Client: This site mixes exposed aromatic rings with acidic side chains, so a binder has to cover greasy surface without leaving buried charges unpaired. The target is a putative addiction module antidote protein from Cupriavidus.

Its sequence is: MKDLEYRTFDPARYLDTDEARAAFLADALMDADHPELFAEALAAVARSRGNIAETAQAAGLSTSGLYKILGADSDPKLSTLRALLDVLGVELTIRPKLAH

The starting nanobody is: DVQLVESGGGLVQAGGSLRLSCAASGFTFSNAIMYWGRQAPGKGREWVSGIIISIGATAYASSVKGRFTISRDNAKNTLYLQMNNLKPEDTALYYCAKAKSLRGPPLSDDSYFYWGQGTQVTVSS

This is the structural model for those sequences.
């Protein structure tokens, strides 16, 4: 068998600080041409925090509701997204676009 | 169209070094999870190293840890593998790969990845 560490190279295993989770999500969100990336990144971050059912409950969601938000075609309400992100240890902020 | 083009392979003596490059196009490179894999003659394919481009997190197979270094240059959309202290058992066709999803695809299922054509590395004793 190959090295167990490499066999299980799952991004969720490396999203072990709030800084890493925030960076991963922010980068995926910035790609306006590929909106599916944010849902994919959310799924990895949610898995990095542990049990999906507990995450859903803490965010005020059913388990099926959370899976819908983590789906590729998801476009959740801002309030729902903020609740989920709070449970995941990150928050949305607004900054000015970079100057010319 | 995702395209991955490997280069930098060749013949090198044991103890030598090579740097492989993978030129990537058709996706946003900075958002990708990327890998190097290899296949030796008569053997199955094995993963060598992986990187989450956005955060720089890396992983290595134990057989190459300490000798190989995965890295990237986002400005050039290029993934690298620096291979030092090469051994005859490192002889293989080396492939660049991109995960189709940030969800963390199973490494045992090749259909979850885009693959390059590979570059040959031959280490003579």
């Amino acid at each position: 068998m190959k090295d167990l560490e490499y066999r299980t190279f799952d991004p969720a295993r490396y999203l072990d600080t709030d800084e890493a989770r925030a960076a991963f999500l922010a980068d995926a969100l910035m790609d306006a041409d590929h909106p599916e990336l944010f849902a994919e990144a959310l799924a990895a971050v949610a898995r990095s925090r542990g049990n999906i059912a507990e995450t859903a409950q803490a965010a005020g969601l059913s388990t099926s509701g959370l899976y819908k938000i983590l789906g590729a075609d998801s476009d959740p309400k801002l309030s729902t997204l903020r609740a989920l992100l709070d449970v995941l240890g990150v928050e949305l902020t607004i900054r000015p676009k970079l100057a010319h | 169209d995702v395209q991955l083009v490997e280069s930098g392979g060749g013949l090198v003596q044991a103890g030598g070094s090579l740097r492989l490059s993978c030129a990537a196009s058709g996706f946003t490179f900075s958002n990708a999870i990327m890998y190097w894999g290899r296949q030796a003659p008569g053997k199955g394919r094995e993963w060598v190293s992986g990187i989450i481009i956005s955060i720089g997190a890396t992983a290595y197979a134990s057989s190459v840890k300490g000798r190989f270094t995965i890295s990237r240059d986002n400005a050039k959309n290029t993934l690298y593998l620096q291979m030092n202290n090469l051994k005859p058992e490192d002889t293989a066709l080396y492939y660049c790969a991109k995960a189709k999803s940030l969800r963390g695809p199973p490494l045992s299922d090749d259909s979850y990845f885009y693959w390059g054509q590979g570059t040959q590395v031959t280490v003579s004793s």

How do they meet?

Consultant: All structures and effects here are computed, and none has been confirmed by experiment. Numbering is sequential along each chain, not by an antibody scheme.

The binder's CDR2 loop lies against target F9, P11, Y14 and F24, while CDR1 meets target D27 and D31. In CDR3, L102 rests on target F24, L37 and E40, and L107 reaches the target's N-terminal loop. Each step makes replacements in the working design, the best one so far.

Client: What does N31I do in CDR1?

Consultant: Predicted binding is about the same, so N31 stays. Asparagine rests against target D27, and isoleucine also reaches target F24 and A28. Elsewhere, binder R103 loses its backbone hydrogen bond to target R47, so gains and losses may cancel.

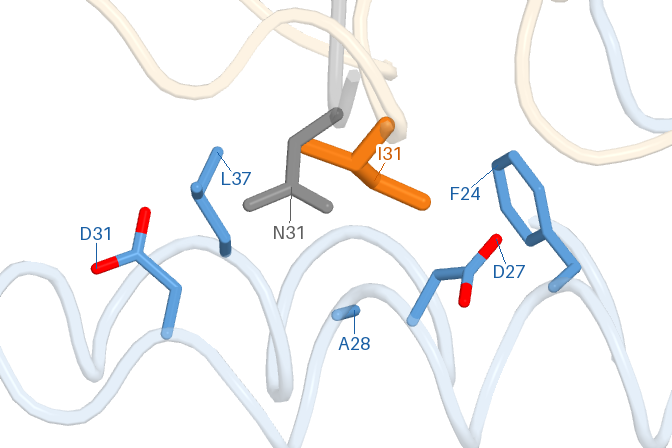
N31I near target F24, D27 and A28, with the old side chain gray, the new one orange and target residues blue. Only one of the repeated predictions is pictured each time, with dashes for its possible hydrogen bonds; only those that persist from model to model count as bonds in the text.

Client: And L102H in CDR3?

Consultant: It is predicted to bind far worse and is dropped. Leucine sits against the target's hydrophobic F24 and L37 while its backbone bonds to target E40. The variant has no reliable pose, so it is only an inference that a flat, polar ring suits this patch poorly.

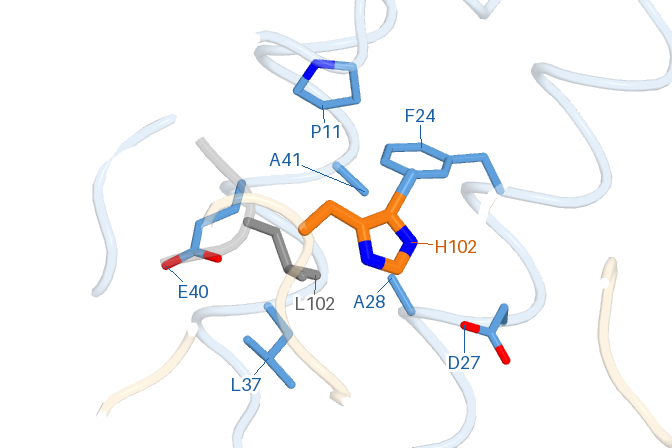
L102H among target F24, L37, E40 and A41.

Client: What about S54V/S101T, in CDR2 and CDR3?

Consultant: The predicted effect is positive, and both enter the working design. Valine keeps serine's contact with target D27 and adds target F24, a natural partner for its methyl groups. Threonine hydrogen-bonds to target E40, which S101 only grazed. Binder S30 and the N31 backbone also gain hydrogen bonds to target D27. This step cannot divide the credit between the replacements.

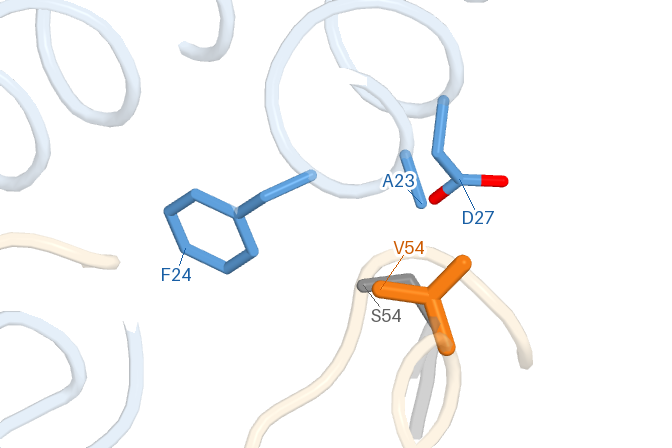
S54V beside target A23, F24 and D27.

Client: How does T58W fare in CDR2?

Consultant: It leaves predicted binding essentially unchanged and is not kept. Threonine hardly reaches target Y14, and even tryptophan only brushes target F9 and Y14. The large ring apparently finds little to cover.

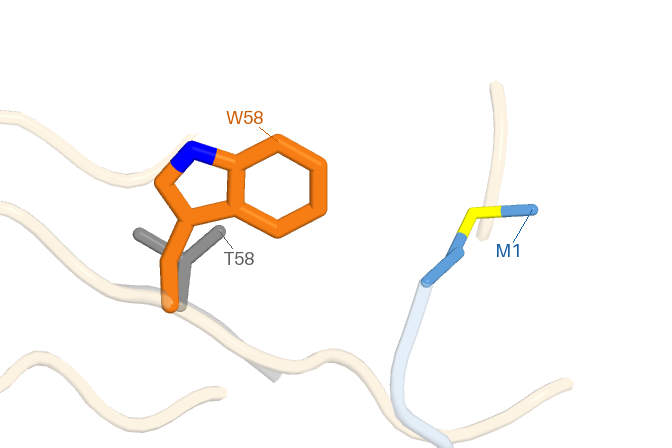
T58W with target M1.

Client: What happens with N31K/G104V, in CDR1 and CDR3?

Consultant: The pair is predicted to impair binding severely and is discarded. N31 had hydrogen-bonded to target D27 and touched target L37, while G104 skimmed target D10 and P11. Lysine might seem suited to an acidic neighbour, but without a dependable pose or separate variants, neither replacement can take the blame.

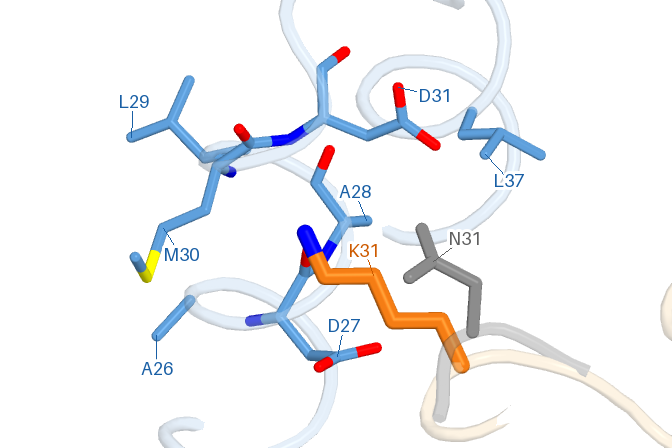
N31K, laid onto the earlier design's pose, near target D27, D31 and L37.

Client: And N31R/L107I, in the same two loops?

Consultant: The predicted effect is strongly negative, so neither is kept. Arginine forms a salt bridge with target D27, but binder T28, S30 and T101 lose their hydrogen bonds to target D31, D27 and E40, respectively. Binder position 107 trades target R7, T8 and F9 for Y6. A new charge pair seems not to repay these losses, whichever replacement causes them.

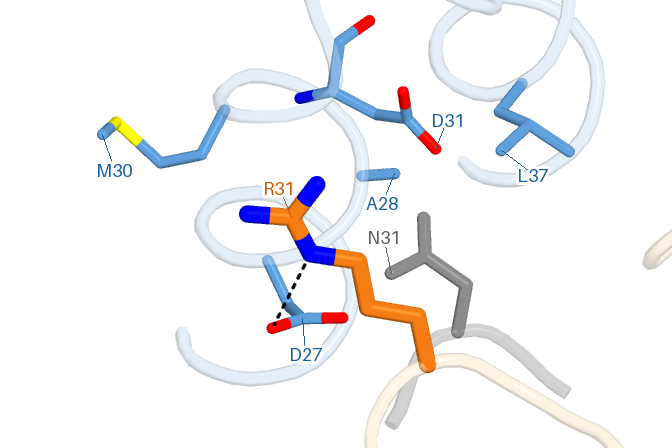
N31R beside target D27, M30 and D31.

Client: What does P105V do in CDR3?

Consultant: It is predicted to improve binding and joins the working design. The contacts do not explain why: proline grazed target T8, valine has no consistent partner at this step, and binder R103 loses its backbone bond to target R47. Releasing proline's constraint on the loop is one possibility.

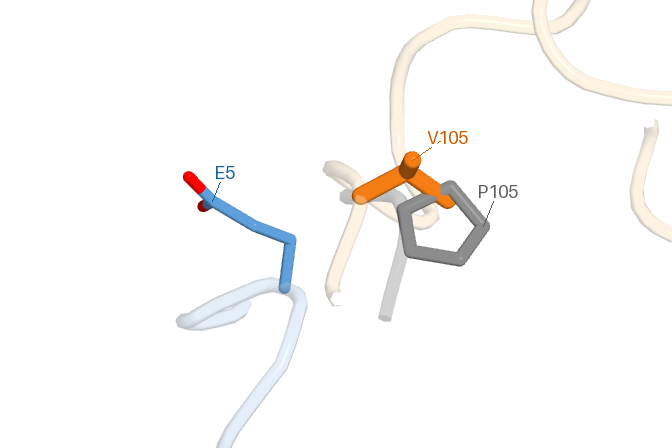
P105V with target E5.

Client: How about G50P/I52V in CDR2?

Consultant: The predicted effect is neutral, and the working design stands. Proline reaches target L4 and F9, where glycine had no lasting contact. The shorter valine keeps target F9 and F24 but gives up P11 and Y14. Hydrophobic coverage appears to be redistributed with no net benefit.

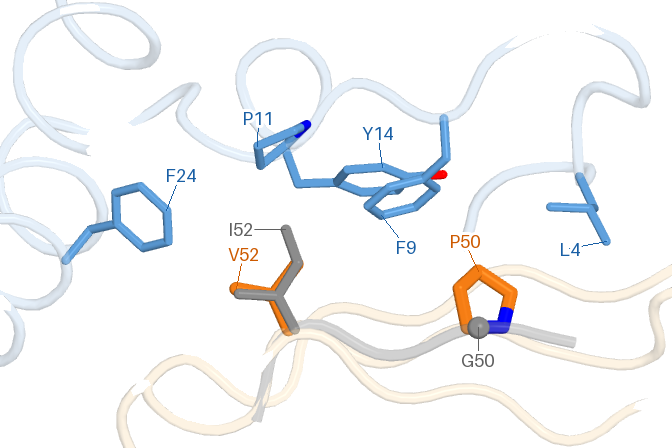
G50P/I52V among target L4, F9, P11, Y14 and F24.

Client: What comes of N31W in CDR1?

Consultant: This variant is predicted to bind much worse and is set aside. Tryptophan spreads over target F24, D27, A28, L37 and A41, yet binder positions 30 and 31 lose their hydrogen bonds to target D27. Binder I52 also comes off target F24. The ring probably gains its surface at its neighbours' expense.

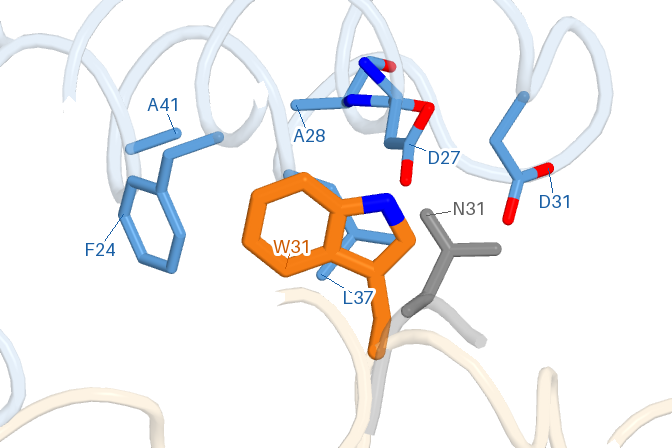
N31W among target F24, D27, A28, L37 and A41.

Client: And P106Y in CDR3?

Consultant: Predicted binding holds level, so proline stays. Tyrosine lies against target T8, whereas proline had no regular partner, but that added contact seems to be worth little.

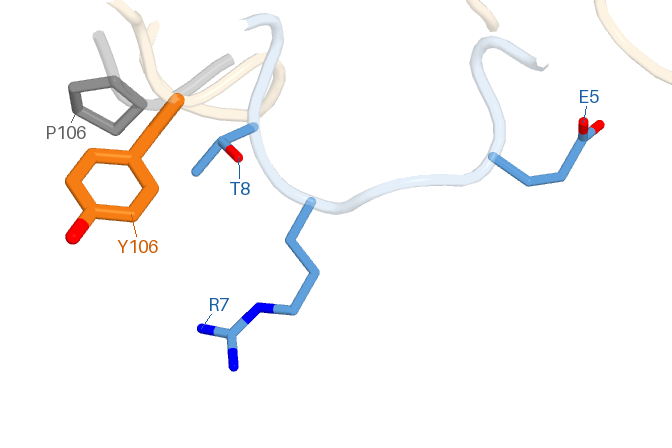
P106Y near target E5, R7 and T8.

Client: What about N31V in CDR1?

Consultant: It is predicted to impair binding and is not adopted. Valine touches target D27 but loses the backbone hydrogen bond to it, along with the contact with target L37. Asparagine seems to support a polar arrangement around target D27. The neutral N31I fits this reading, since it was made before that backbone bond appeared.

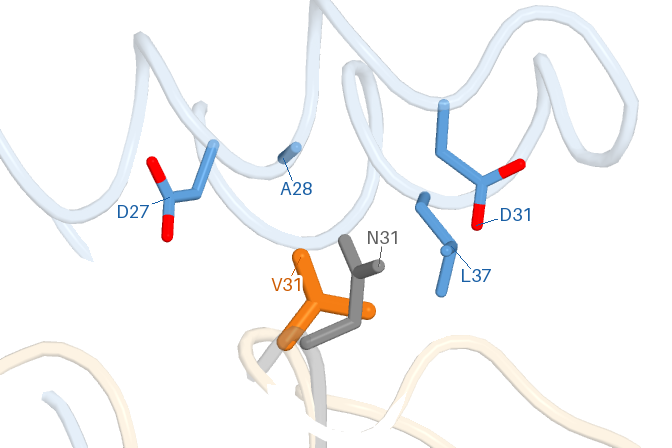
N31V near target D27, A28 and L37.

Client: How does P106R do in CDR3?

Consultant: No real change in binding is predicted, and P106 remains. Arginine only brushes target R7 and T8. With proline, tyrosine and arginine all faring alike, this position looks tolerant and peripheral.

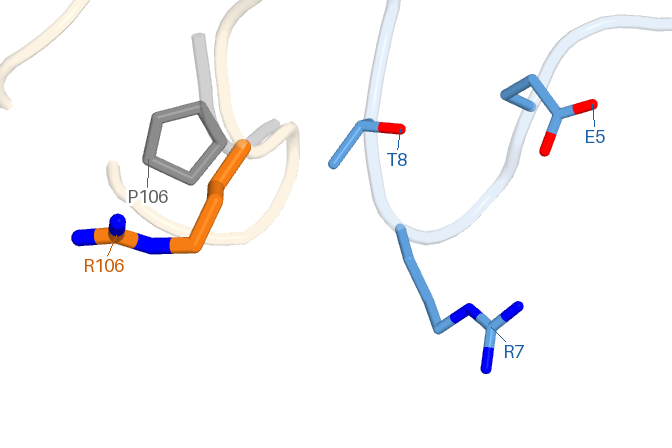
P106R near target E5, R7 and T8.

Client: What does V54F do in CDR2?

Consultant: It has a large negative predicted effect, so valine stays. Phenylalanine retains target F24 and D27 and adds A23. However, binder I52 loses target F24, binder I55 loses target A20, and the binder's N31 backbone no longer bonds to target D27. As with N31W, extra bulk appears to unsettle the surrounding fit.

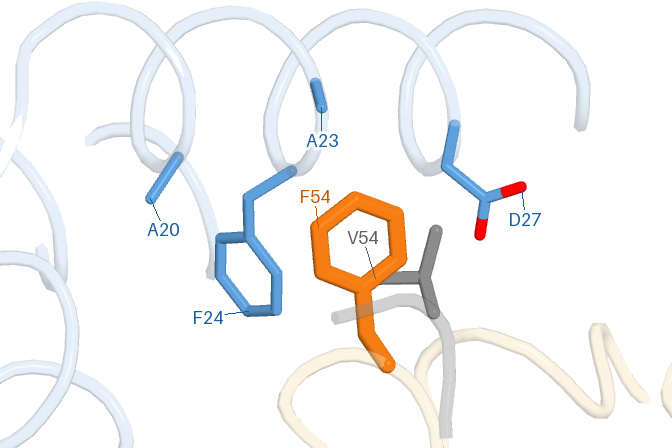
V54F beside target A20, A23, F24 and D27.

Client: And I55Q/T58A, also in CDR2?

Consultant: Together they are predicted to bind far worse, and both are dropped. I55 had rested on target A20, while T58 scarcely met target Y14. Putting a polar amide at a hydrophobic contact is a plausible cause, but there is no trustworthy pose and neither replacement is isolated.

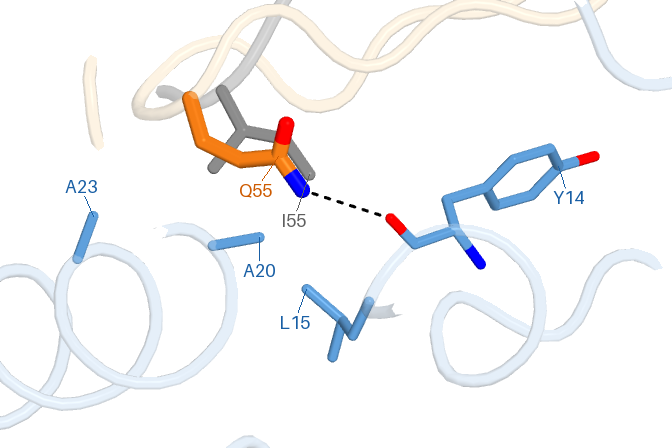
I55Q near target Y14, L15, A20 and A23.

Client: What happens with S108M in CDR3?

Consultant: The predicted effect is negative, and serine is retained. Neither side chain holds a contact with the target, yet the pose shifts, and CDR1 loses hydrogen bonds to target D27 and D31. Local contacts do not explain that movement.

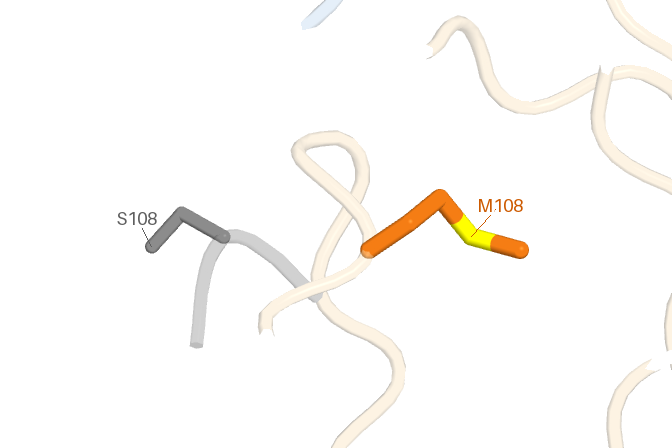
S108M, with the old binder laid onto the new pose and no target residue close enough to draw.

Client: How about L102T in CDR3?

Consultant: It is predicted to bind worse, so leucine stays. Threonine keeps target F24 and the backbone bond to target E40, and even adds a side-chain bond to that glutamate. It loses leucine's packing against target L37, E40 and A41. Taken with L102H, this suggests that hydrophobic filling matters more here than an added polar group.

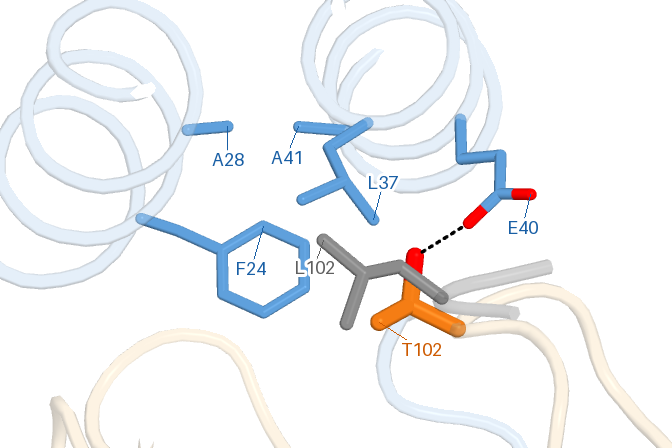
L102T among target F24, L37, E40 and A41.

Client: And G104P in CDR3?

Consultant: This replacement is predicted to improve binding and is carried forward. Glycine only grazed target D10 and R47, whereas proline's ring settles against both. Proline may also steady the loop by restricting a flexible backbone.

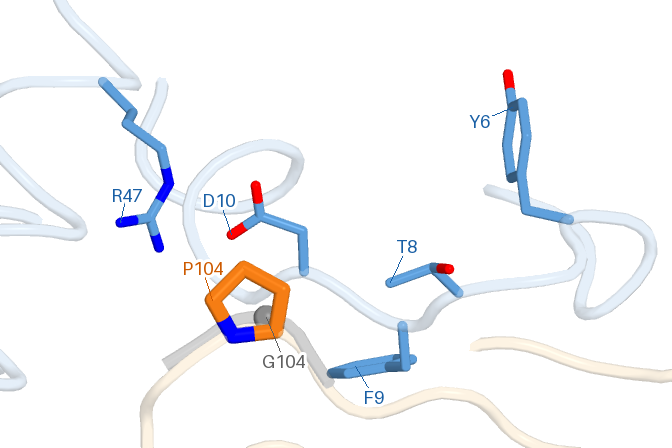
G104P near target F9, D10 and R47.

Client: Which design comes out best overall?

Consultant: The one carrying S54V/S101T/G104P/P105V. It is predicted to bind far better than the start, with a confidently modelled interface.

Its sequence is: DVQLVESGGGLVQAGGSLRLSCAASGFTFSNAIMYWGRQAPGKGREWVSGIIIVIGATAYASSVKGRFTISRDNAKNTLYLQMNNLKPEDTALYYCAKAKTLRPVPLSDDSYFYWGQGTQVTVSS

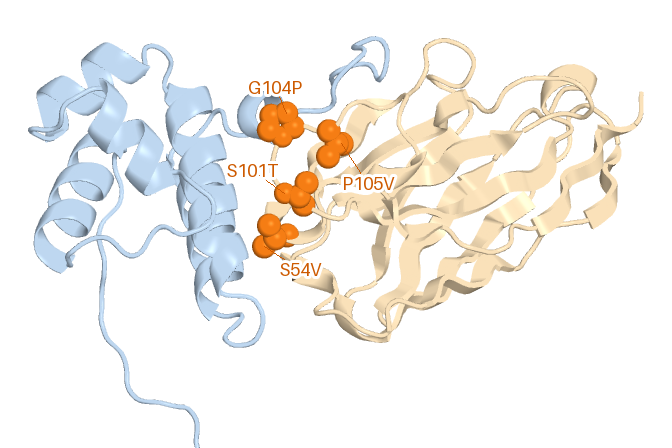
The whole final complex, with the target pale blue, the binder pale orange and side chains that differ from the start as orange spheres.

Client: What does this target want from a binder?

Consultant: The predictions favor moderately sized aliphatic side chains over its hydrophobic surface. Binder I52 covers target F9, P11, Y14 and F24, with binder V54 and I55 alongside, and binder L102 fills the patch at target F24, L37 and A41.

At the acidic residues, they favor small, neutral hydrogen-bonding groups: binder T28 for target D31, binder S30 and N31 for target D27, and binder T101 for target E40. V54 and T101 are supported as an improvement only as a pair.

In CDR3 they favor proline at 104 and valine at 105. In the final model, binder V105 and L107 pair backbone to backbone with target F9 and R7, so loop shape probably matters too. Binder positions 58 and 106 tolerate the single replacements tried, without gain.

The predictions argue against large aromatics at binder positions 31 and 54, valine at 31, polar residues at 102 and methionine at 108. Positive charge at 31 and glutamine at 55 are also suspect, though each appears only in a pair. Above all, they disfavor adding contacts at the cost of the hydrogen bonds to target D27 or the existing packing around target F24.